A minibinder against Sporolactobacillus laevolacticus thioredoxin

A tryptophan on a surface loop, just ahead of a pair of cysteines, is the landmark of this site on Sporolactobacillus laevolacticus thioredoxin. The binder has 82 residues and faces it with two helices and the loop between them. All structures and binding effects here are computed, and none is measured.

Target sequence: MKAIETTEQFQQLISSPKTIMVKFETNWCPDCKRLNMYIDDIIKDFDFEWYSNDRDQFPKLGEDYQVLGIPSLLAFKNGEKIAHLRADDQTPDDIRAYLNTIEA

Starting binder: SPKEELVNSYKNFRDFYFKFIDEPFPEEIQEKIERFKELVSDLYFAVFYLGEDIDLENDPDFIEMVELYNELEEYFKKLENR

Co-folded model of the target and the binder:
Amino acid sequence: MKAIETTEQFQQLISSPKTIMVKFETNWCPDCKRLNMYIDDIIKDFDFEWYSNDRDQFPKLGEDYQVLGIPSLLAFKNGEKIAHLRADDQTPDDIRAYLNTIEA
Amino acid sequence: SPKEELVNSYKNFRDFYFKFIDEPFPEEIQEKIERFKELVSDLYFAVFYLGEDIDLENDPDFIEMVELYNELEEYFKKLENR
């Protein structure tokens, strides 16, 4: 999963007419480490482009999109947030159900 | 239990930290936050995801983590009551 390196890159990515998935996380969060153990097996079944964003490195992005917990899985299309899941207490089945609600 | 204390320390810190993440923290508090992050991350992952059998009550890293949590919790509660 490609990491967001700048806020300018983030803004360009989310302007896509295709759905862009962004995982907001930190490198220290145990819930994020747990999610990373299995999320690749889930996302391979869905036709989304995925990026990771370090919530500590880019606090303004987290504030702008109301990311109040980590990990969080946000969907963007045409510059707009179209879906939002706080995933710290979600099961793999819950995440899969969430992704099924999102238009590619 | 020590495992429950590890979980509660992590979850309560997480909620306070993100509630106030956009505020400037004093340098002393920021240093404690960074040390707590390191300790809780390593301990939580080792115990719950690697299944290591750590004697937490006697583990120096756990003892330090709990001490930091108590200090940080006191700070965040003062901030919350402003």

Binder helix 1 supplies Tyr10, Phe13, Arg14, Tyr17 and Phe18, the loop holds Ile21 and Asp22, and helix 2 supplies Lys37, Ser41, Tyr44, Phe45 and Tyr49. Each candidate is made from the best design so far and compared with it.

The first candidate combines Phe13→Leu and Arg14→Lys, and the prediction is weakened binding. Leu13 does not keep the phenylalanine's contact with target Trp28. Lys14 lies against Trp28 but gives up the arginine's salt bridges to target Asp31 and Asp88, while staying near the positive Arg86. Either loss could be responsible.

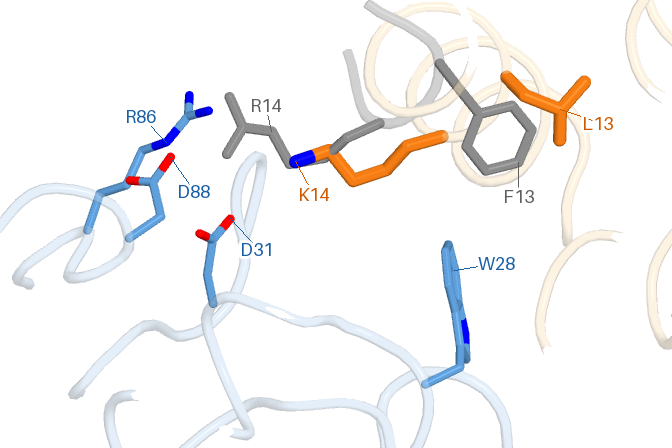
Arg14→Lys and Phe13→Leu beside target Trp28, Asp31, Arg86 and Asp88, with old side chains gray, new ones orange and target residues blue. Each close-up shows one of several predicted models, with close polar atoms joined by dashes; the discussion ignores those that don't recur across predictions.

For the variant with Phe13→Tyr and Ser41→Asp, predicted binding strength shrinks sharply. Ser41 normally touches target Trp28 and hydrogen-bonds to its backbone and to Lys33, and Phe13 also meets Trp28. The variant cannot be placed reliably on the target, so its contacts are unknown. Added polarity around the tryptophan may be the trouble.

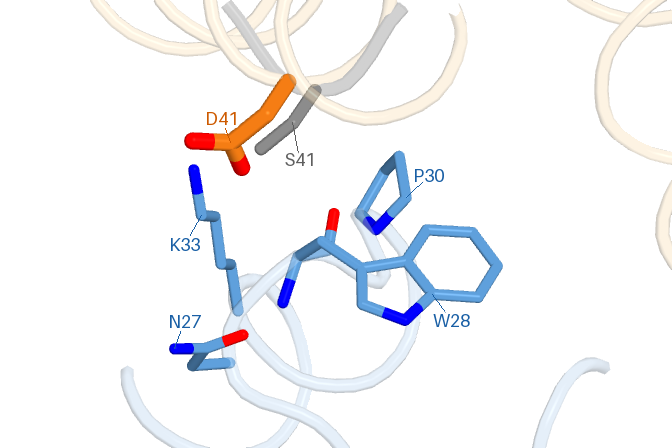
Ser41→Asp, laid onto the earlier pose, near target Trp28, Pro30 and Lys33.

Ser1→Gly together with Phe18→Met strengthens predicted binding, and both are carried forward. Position 1 makes no lasting target contact with either residue. Phe18 lies against target Thr26, Trp28, Arg55 and Ile70, whereas the flexible Met18 trades the first two for Leu68 and Gly69. Binder Asp22 also gains a salt bridge to Arg55. The methionine is the likelier contributor, though the pair is not separated.

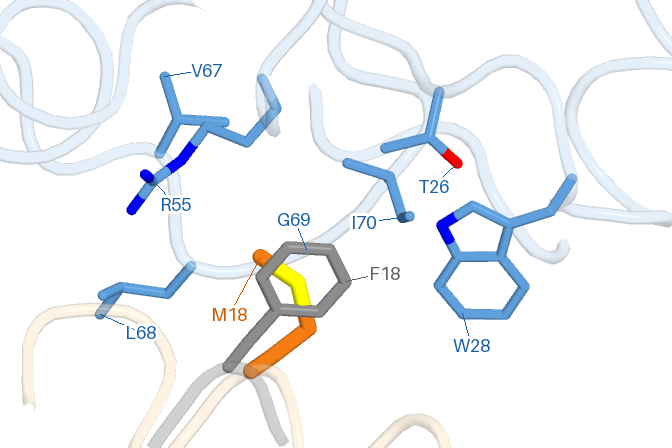
Phe18→Met among target Thr26, Trp28, Arg55, Leu68, Gly69 and Ile70.

The model suggests that Asp22→Glu enhances recognition of the target, and the mutation is kept. The longer side chain gives up the salt bridge to target Arg55 and stays near the like-charged Glu63, but it reaches Pro59. Binder Ile21 gains contact with Pro59 too, while Met18 leaves Gly69. Better coverage of the proline ring plausibly outweighs the lost charge pair.

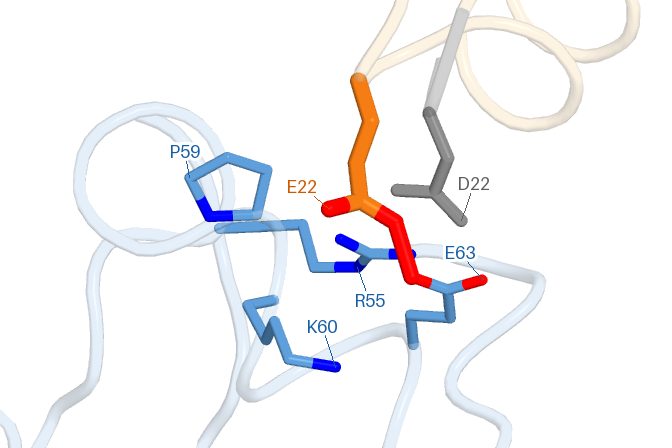
Asp22→Glu near target Arg55, Pro59 and Glu63.

The computed ranking places Tyr17→Met with Ser41→Phe far below the best design so far. Met17 still touches target Trp28 but loses the tyrosine's hydrogen bond to Asp56. Phe41 spreads over target Trp28, Cys29, Pro30 and Lys33 at the cost of both serine hydrogen bonds. Binder Lys37 also loses its salt bridge to Asp56, and Tyr10 leaves Trp28. Extra nonpolar contact seems a poor exchange for these polar links.

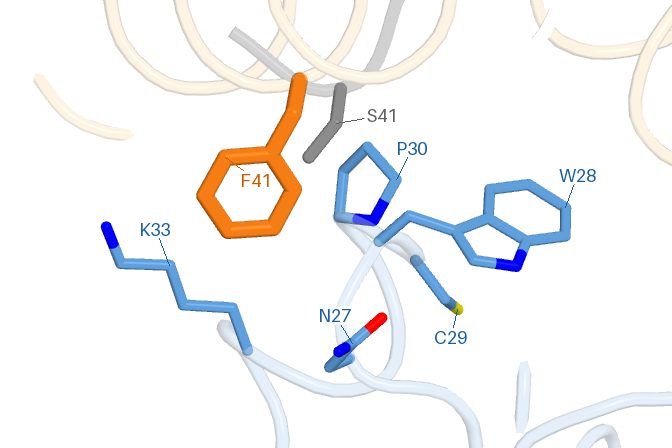
Ser41→Phe against target Trp28, Cys29, Pro30 and Lys33.

With Met18→Phe, the predicted binding is essentially unchanged, so methionine stays. The ring keeps target Arg55 and Ile70 and regains Thr26 and Trp28, while binder Ile21 loses touch with Arg55. Either hydrophobic residue appears to serve here, which cautions against crediting the earlier gain to methionine alone.

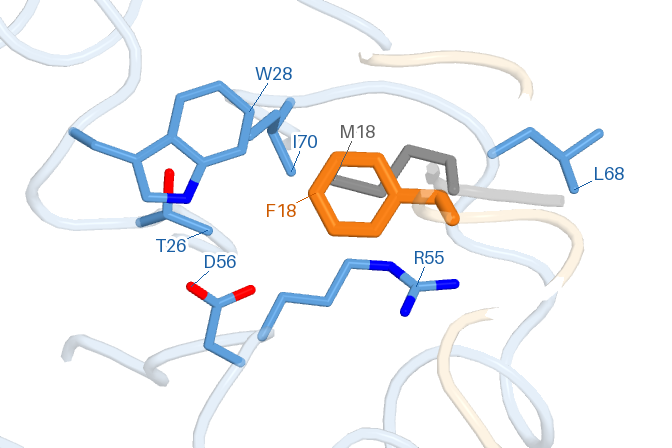
Met18→Phe beside target Thr26, Trp28, Arg55 and Ile70.

For the Asp42→Trp variant, predicted binding strength persists at about the same level. Neither residue holds a contact with the target, although binder Val40 now touches Trp28. Position 42 seems to lie outside the working face of helix 2, and the mutation is not kept.

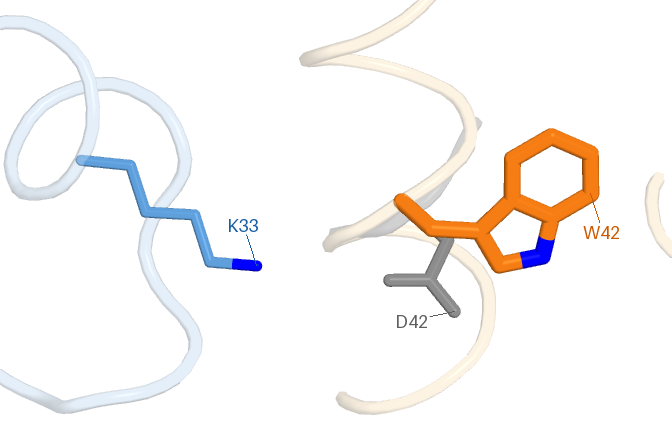
Asp42→Trp with target Lys33.

Ile21→Asp weakens predicted binding. The isoleucine rests on target Arg55 and Pro59. Aspartate forms a salt bridge with Arg55 but leaves the proline and sits close to the acidic Asp56 and Glu63. Binder Tyr17 also loses its hold on Trp28 and Asp56. Repulsion and lost packing probably cost more than the bridge provides.

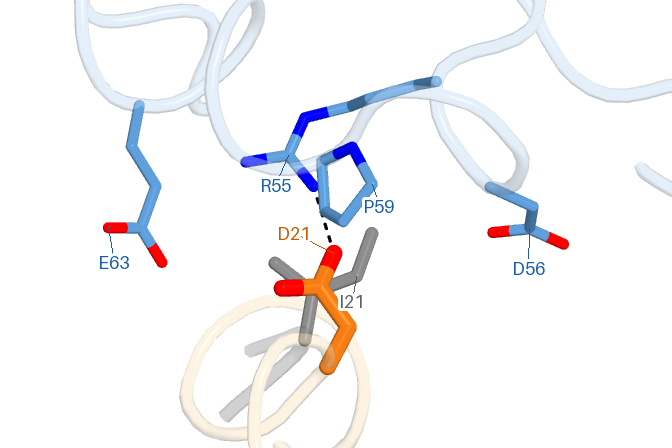
Ile21→Asp among target Arg55, Asp56, Pro59 and Glu63.

The model suggests that Lys37→Ile severely hinders recognition of the target. Lysine does two jobs, laying its carbon chain on target Trp28 and pairing its charge with Asp56. Isoleucine does only the first, and binder Tyr10 and Ser41 lose their packing against Trp28. The salt bridge may help seat the whole binder around the tryptophan.

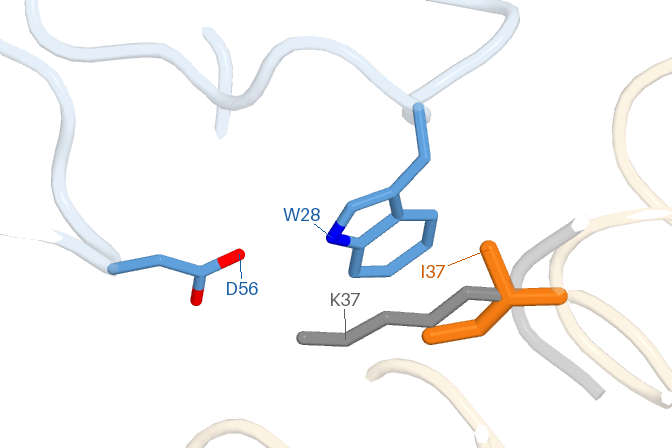
Lys37→Ile beside target Trp28 and Asp56.

The computed ranking puts Phe45→Tyr below the best design so far. Phenylalanine lies against target Lys33 and Met37, but tyrosine only grazes them. The added hydroxyl may keep the ring from settling, without making a hydrogen bond in return.

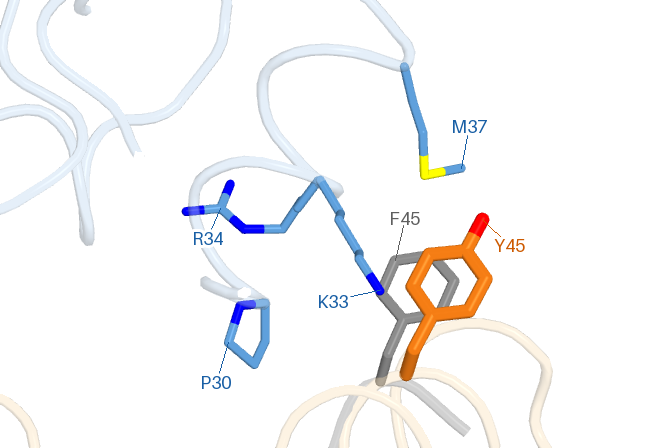
Phe45→Tyr near target Pro30, Lys33, Arg34 and Met37.

For Tyr10→Glu, the prediction is weakened binding. Tyrosine covers target Trp28, Pro30 and Asp31 and hydrogen-bonds to Asp31, whereas glutamate merely brushes Trp28 and Pro30. Binder Arg14 also loses its salt bridges to Asp31 and Asp88. An acid is probably a poor neighbor for Asp31, and it cannot replace the ring's broad surface.

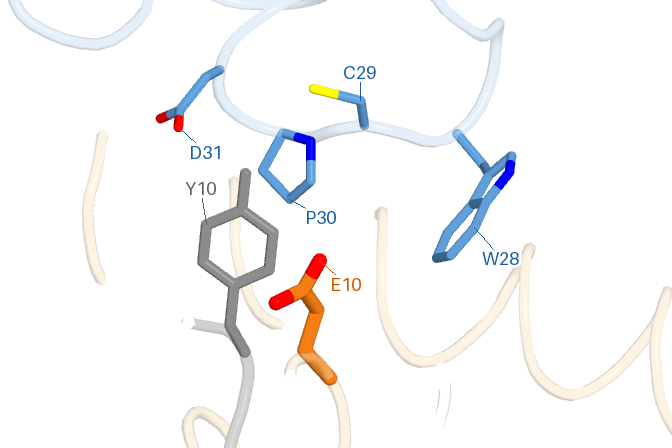
Tyr10→Glu beside target Trp28, Pro30 and Asp31.

In the Glu22→His variant, predicted binding strength holds roughly steady, and glutamate stays. Histidine still touches target Pro59 and Glu63, removes the like-charge pairing and hydrogen-bonds to the Pro59 backbone. Binder Ile21 slips off Pro59, however, which may cancel those benefits.

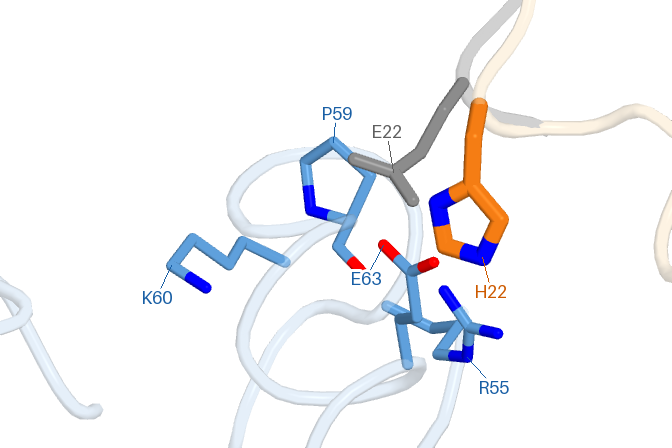
Glu22→His near target Arg55, Pro59 and Glu63.

Glu22→Asp combined with Tyr49→Val greatly weakens predicted binding. Asp22 returns to target Arg55, and both it and binder Ile21 leave Pro59. Tyr49 lies on target Pro30 and Arg34 and here hydrogen-bonds to Asp31, but the small valine reaches only Met37. Binder Phe45 loses Lys33 as well. Undoing the earlier gain at position 22 probably explains part of the drop, and losing the aromatic ring may add to it.

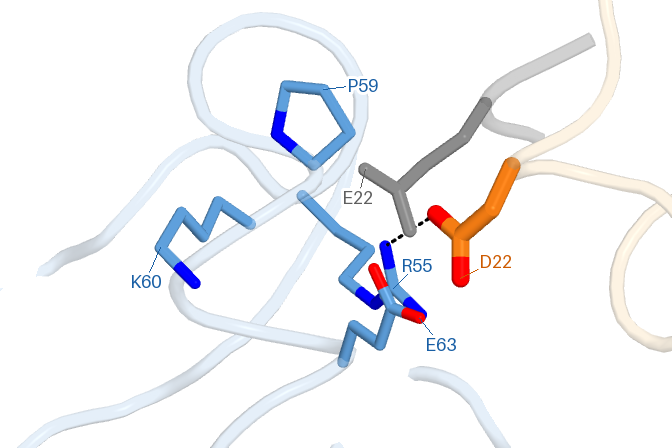
Glu22→Asp near target Arg55, Pro59 and Glu63.

The model suggests that Glu22→Gln has little effect on recognition of the target, and it is not kept. Glutamine stays on target Pro59 and replaces the like-charge pairing with a hydrogen bond to Glu63. Since glutamate, histidine and glutamine fare alike and aspartate does less well, reaching Pro59 appears to matter more than charge.

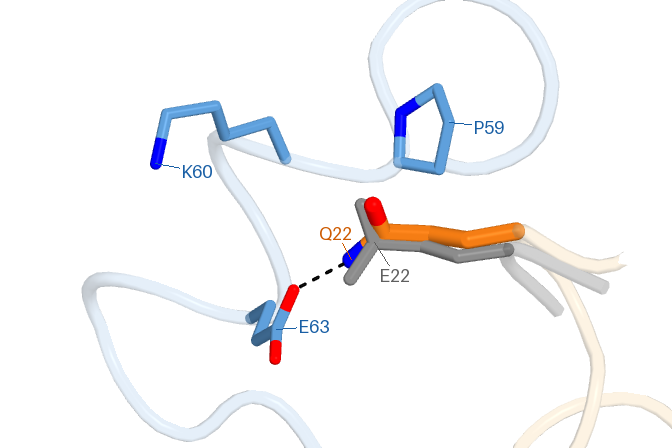
Glu22→Gln beside target Pro59, Lys60 and Glu63.

The computed ranking places Ile21→Tyr below the best design so far. Tyrosine keeps target Pro59 and adds a hydrogen bond to Glu63, but it loses Arg55, and binder Glu22 comes off Pro59. The large ring may disturb a fit that the compact isoleucine shares with its neighbor.

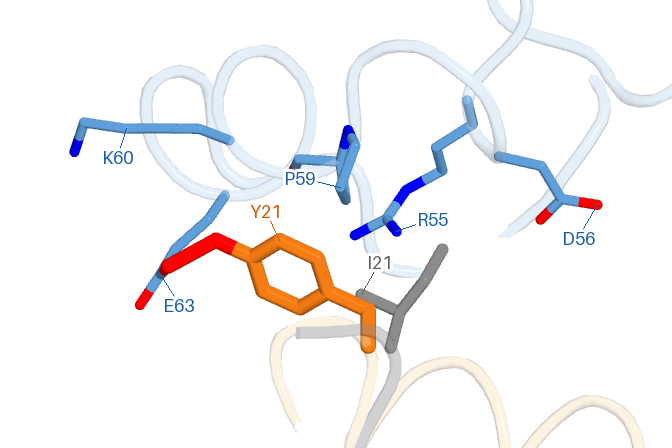
Ile21→Tyr among target Arg55, Asp56, Pro59 and Glu63.

With Tyr17→His, binding is predicted to weaken. Tyrosine lies against target Trp28 and hydrogen-bonds to Asp56, while the shorter histidine hardly reaches either. Binder Tyr10 and Arg14 lose their links to target Asp31, although Ile21, Phe45 and Tyr49 pick up contacts. This suggests that the binder shifts when position 17 no longer spans Trp28 and Asp56.

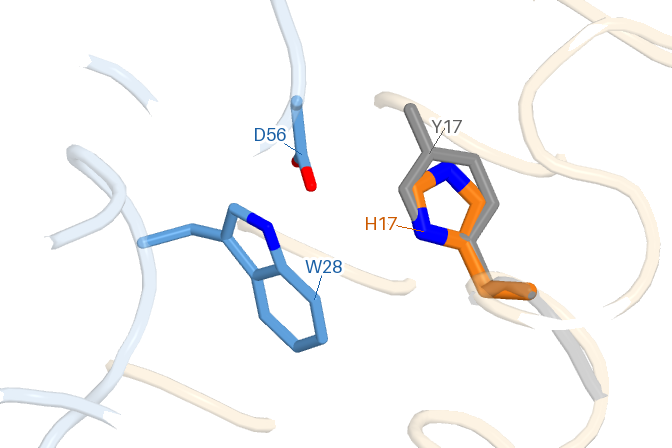
Tyr17→His beside target Trp28 and Asp56, with the old binder laid onto the new pose.

For the Phe45→Glu variant, predicted binding strength grows, and the mutation is kept. Glutamate exchanges the ring's contacts with target Lys33 and Met37 for a salt bridge to Lys33. Binder Tyr49 takes over Met37 and gains a hydrogen bond to the Pro30 backbone. This basic edge of the site seems better served by an acid than by either aromatic residue tried.

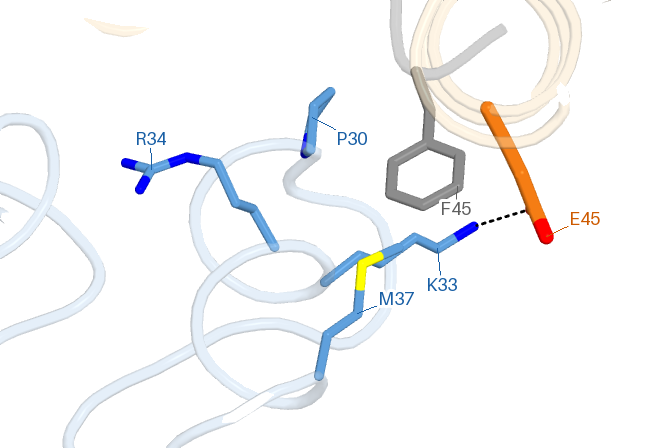
Phe45→Glu near target Pro30, Lys33, Arg34 and Met37.

That candidate is the best overall. It carries Ser1→Gly, Phe18→Met, Asp22→Glu and Phe45→Glu, and is predicted to bind far better than the starting design. Its confidently modelled interface also includes a salt bridge from binder Asp15 to target Arg86.

Final binder: GPKEELVNSYKNFRDFYMKFIEEPFPEEIQEKIERFKELVSDLYEAVFYLGEDIDLENDPDFIEMVELYNELEEYFKKLENR

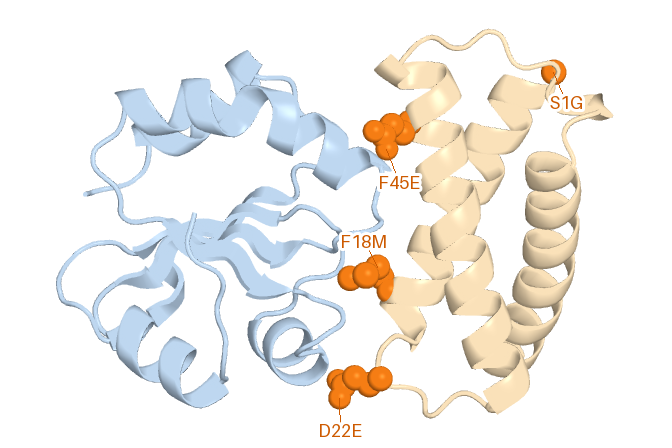
The final complex, with the target pale blue, the binder pale orange and side chains that differ from the start as orange spheres.

The predictions favor a binder that surrounds target Trp28 while satisfying the charged residues beside it. Binder Tyr10 and Tyr17 each pack on the tryptophan and hydrogen-bond to an aspartate, Asp31 and Asp56 respectively, and Lys37 adds a salt bridge to Asp56. Phe13, Arg14, the small hydrogen-bonding Ser41 and Tyr49 also look worth keeping, though each was changed only alongside another mutation.

Toward the edges, the predictions favor methionine or phenylalanine at binder position 18 against target Arg55 and Ile70, isoleucine at 21, a side chain at 22 long enough to reach Pro59, and glutamate at 45 facing Lys33. They disfavor acids at 10 and 21, tyrosine at 21 or 45, a shorter ring at 17, and above all nonpolar replacements that give up the links to target Asp56.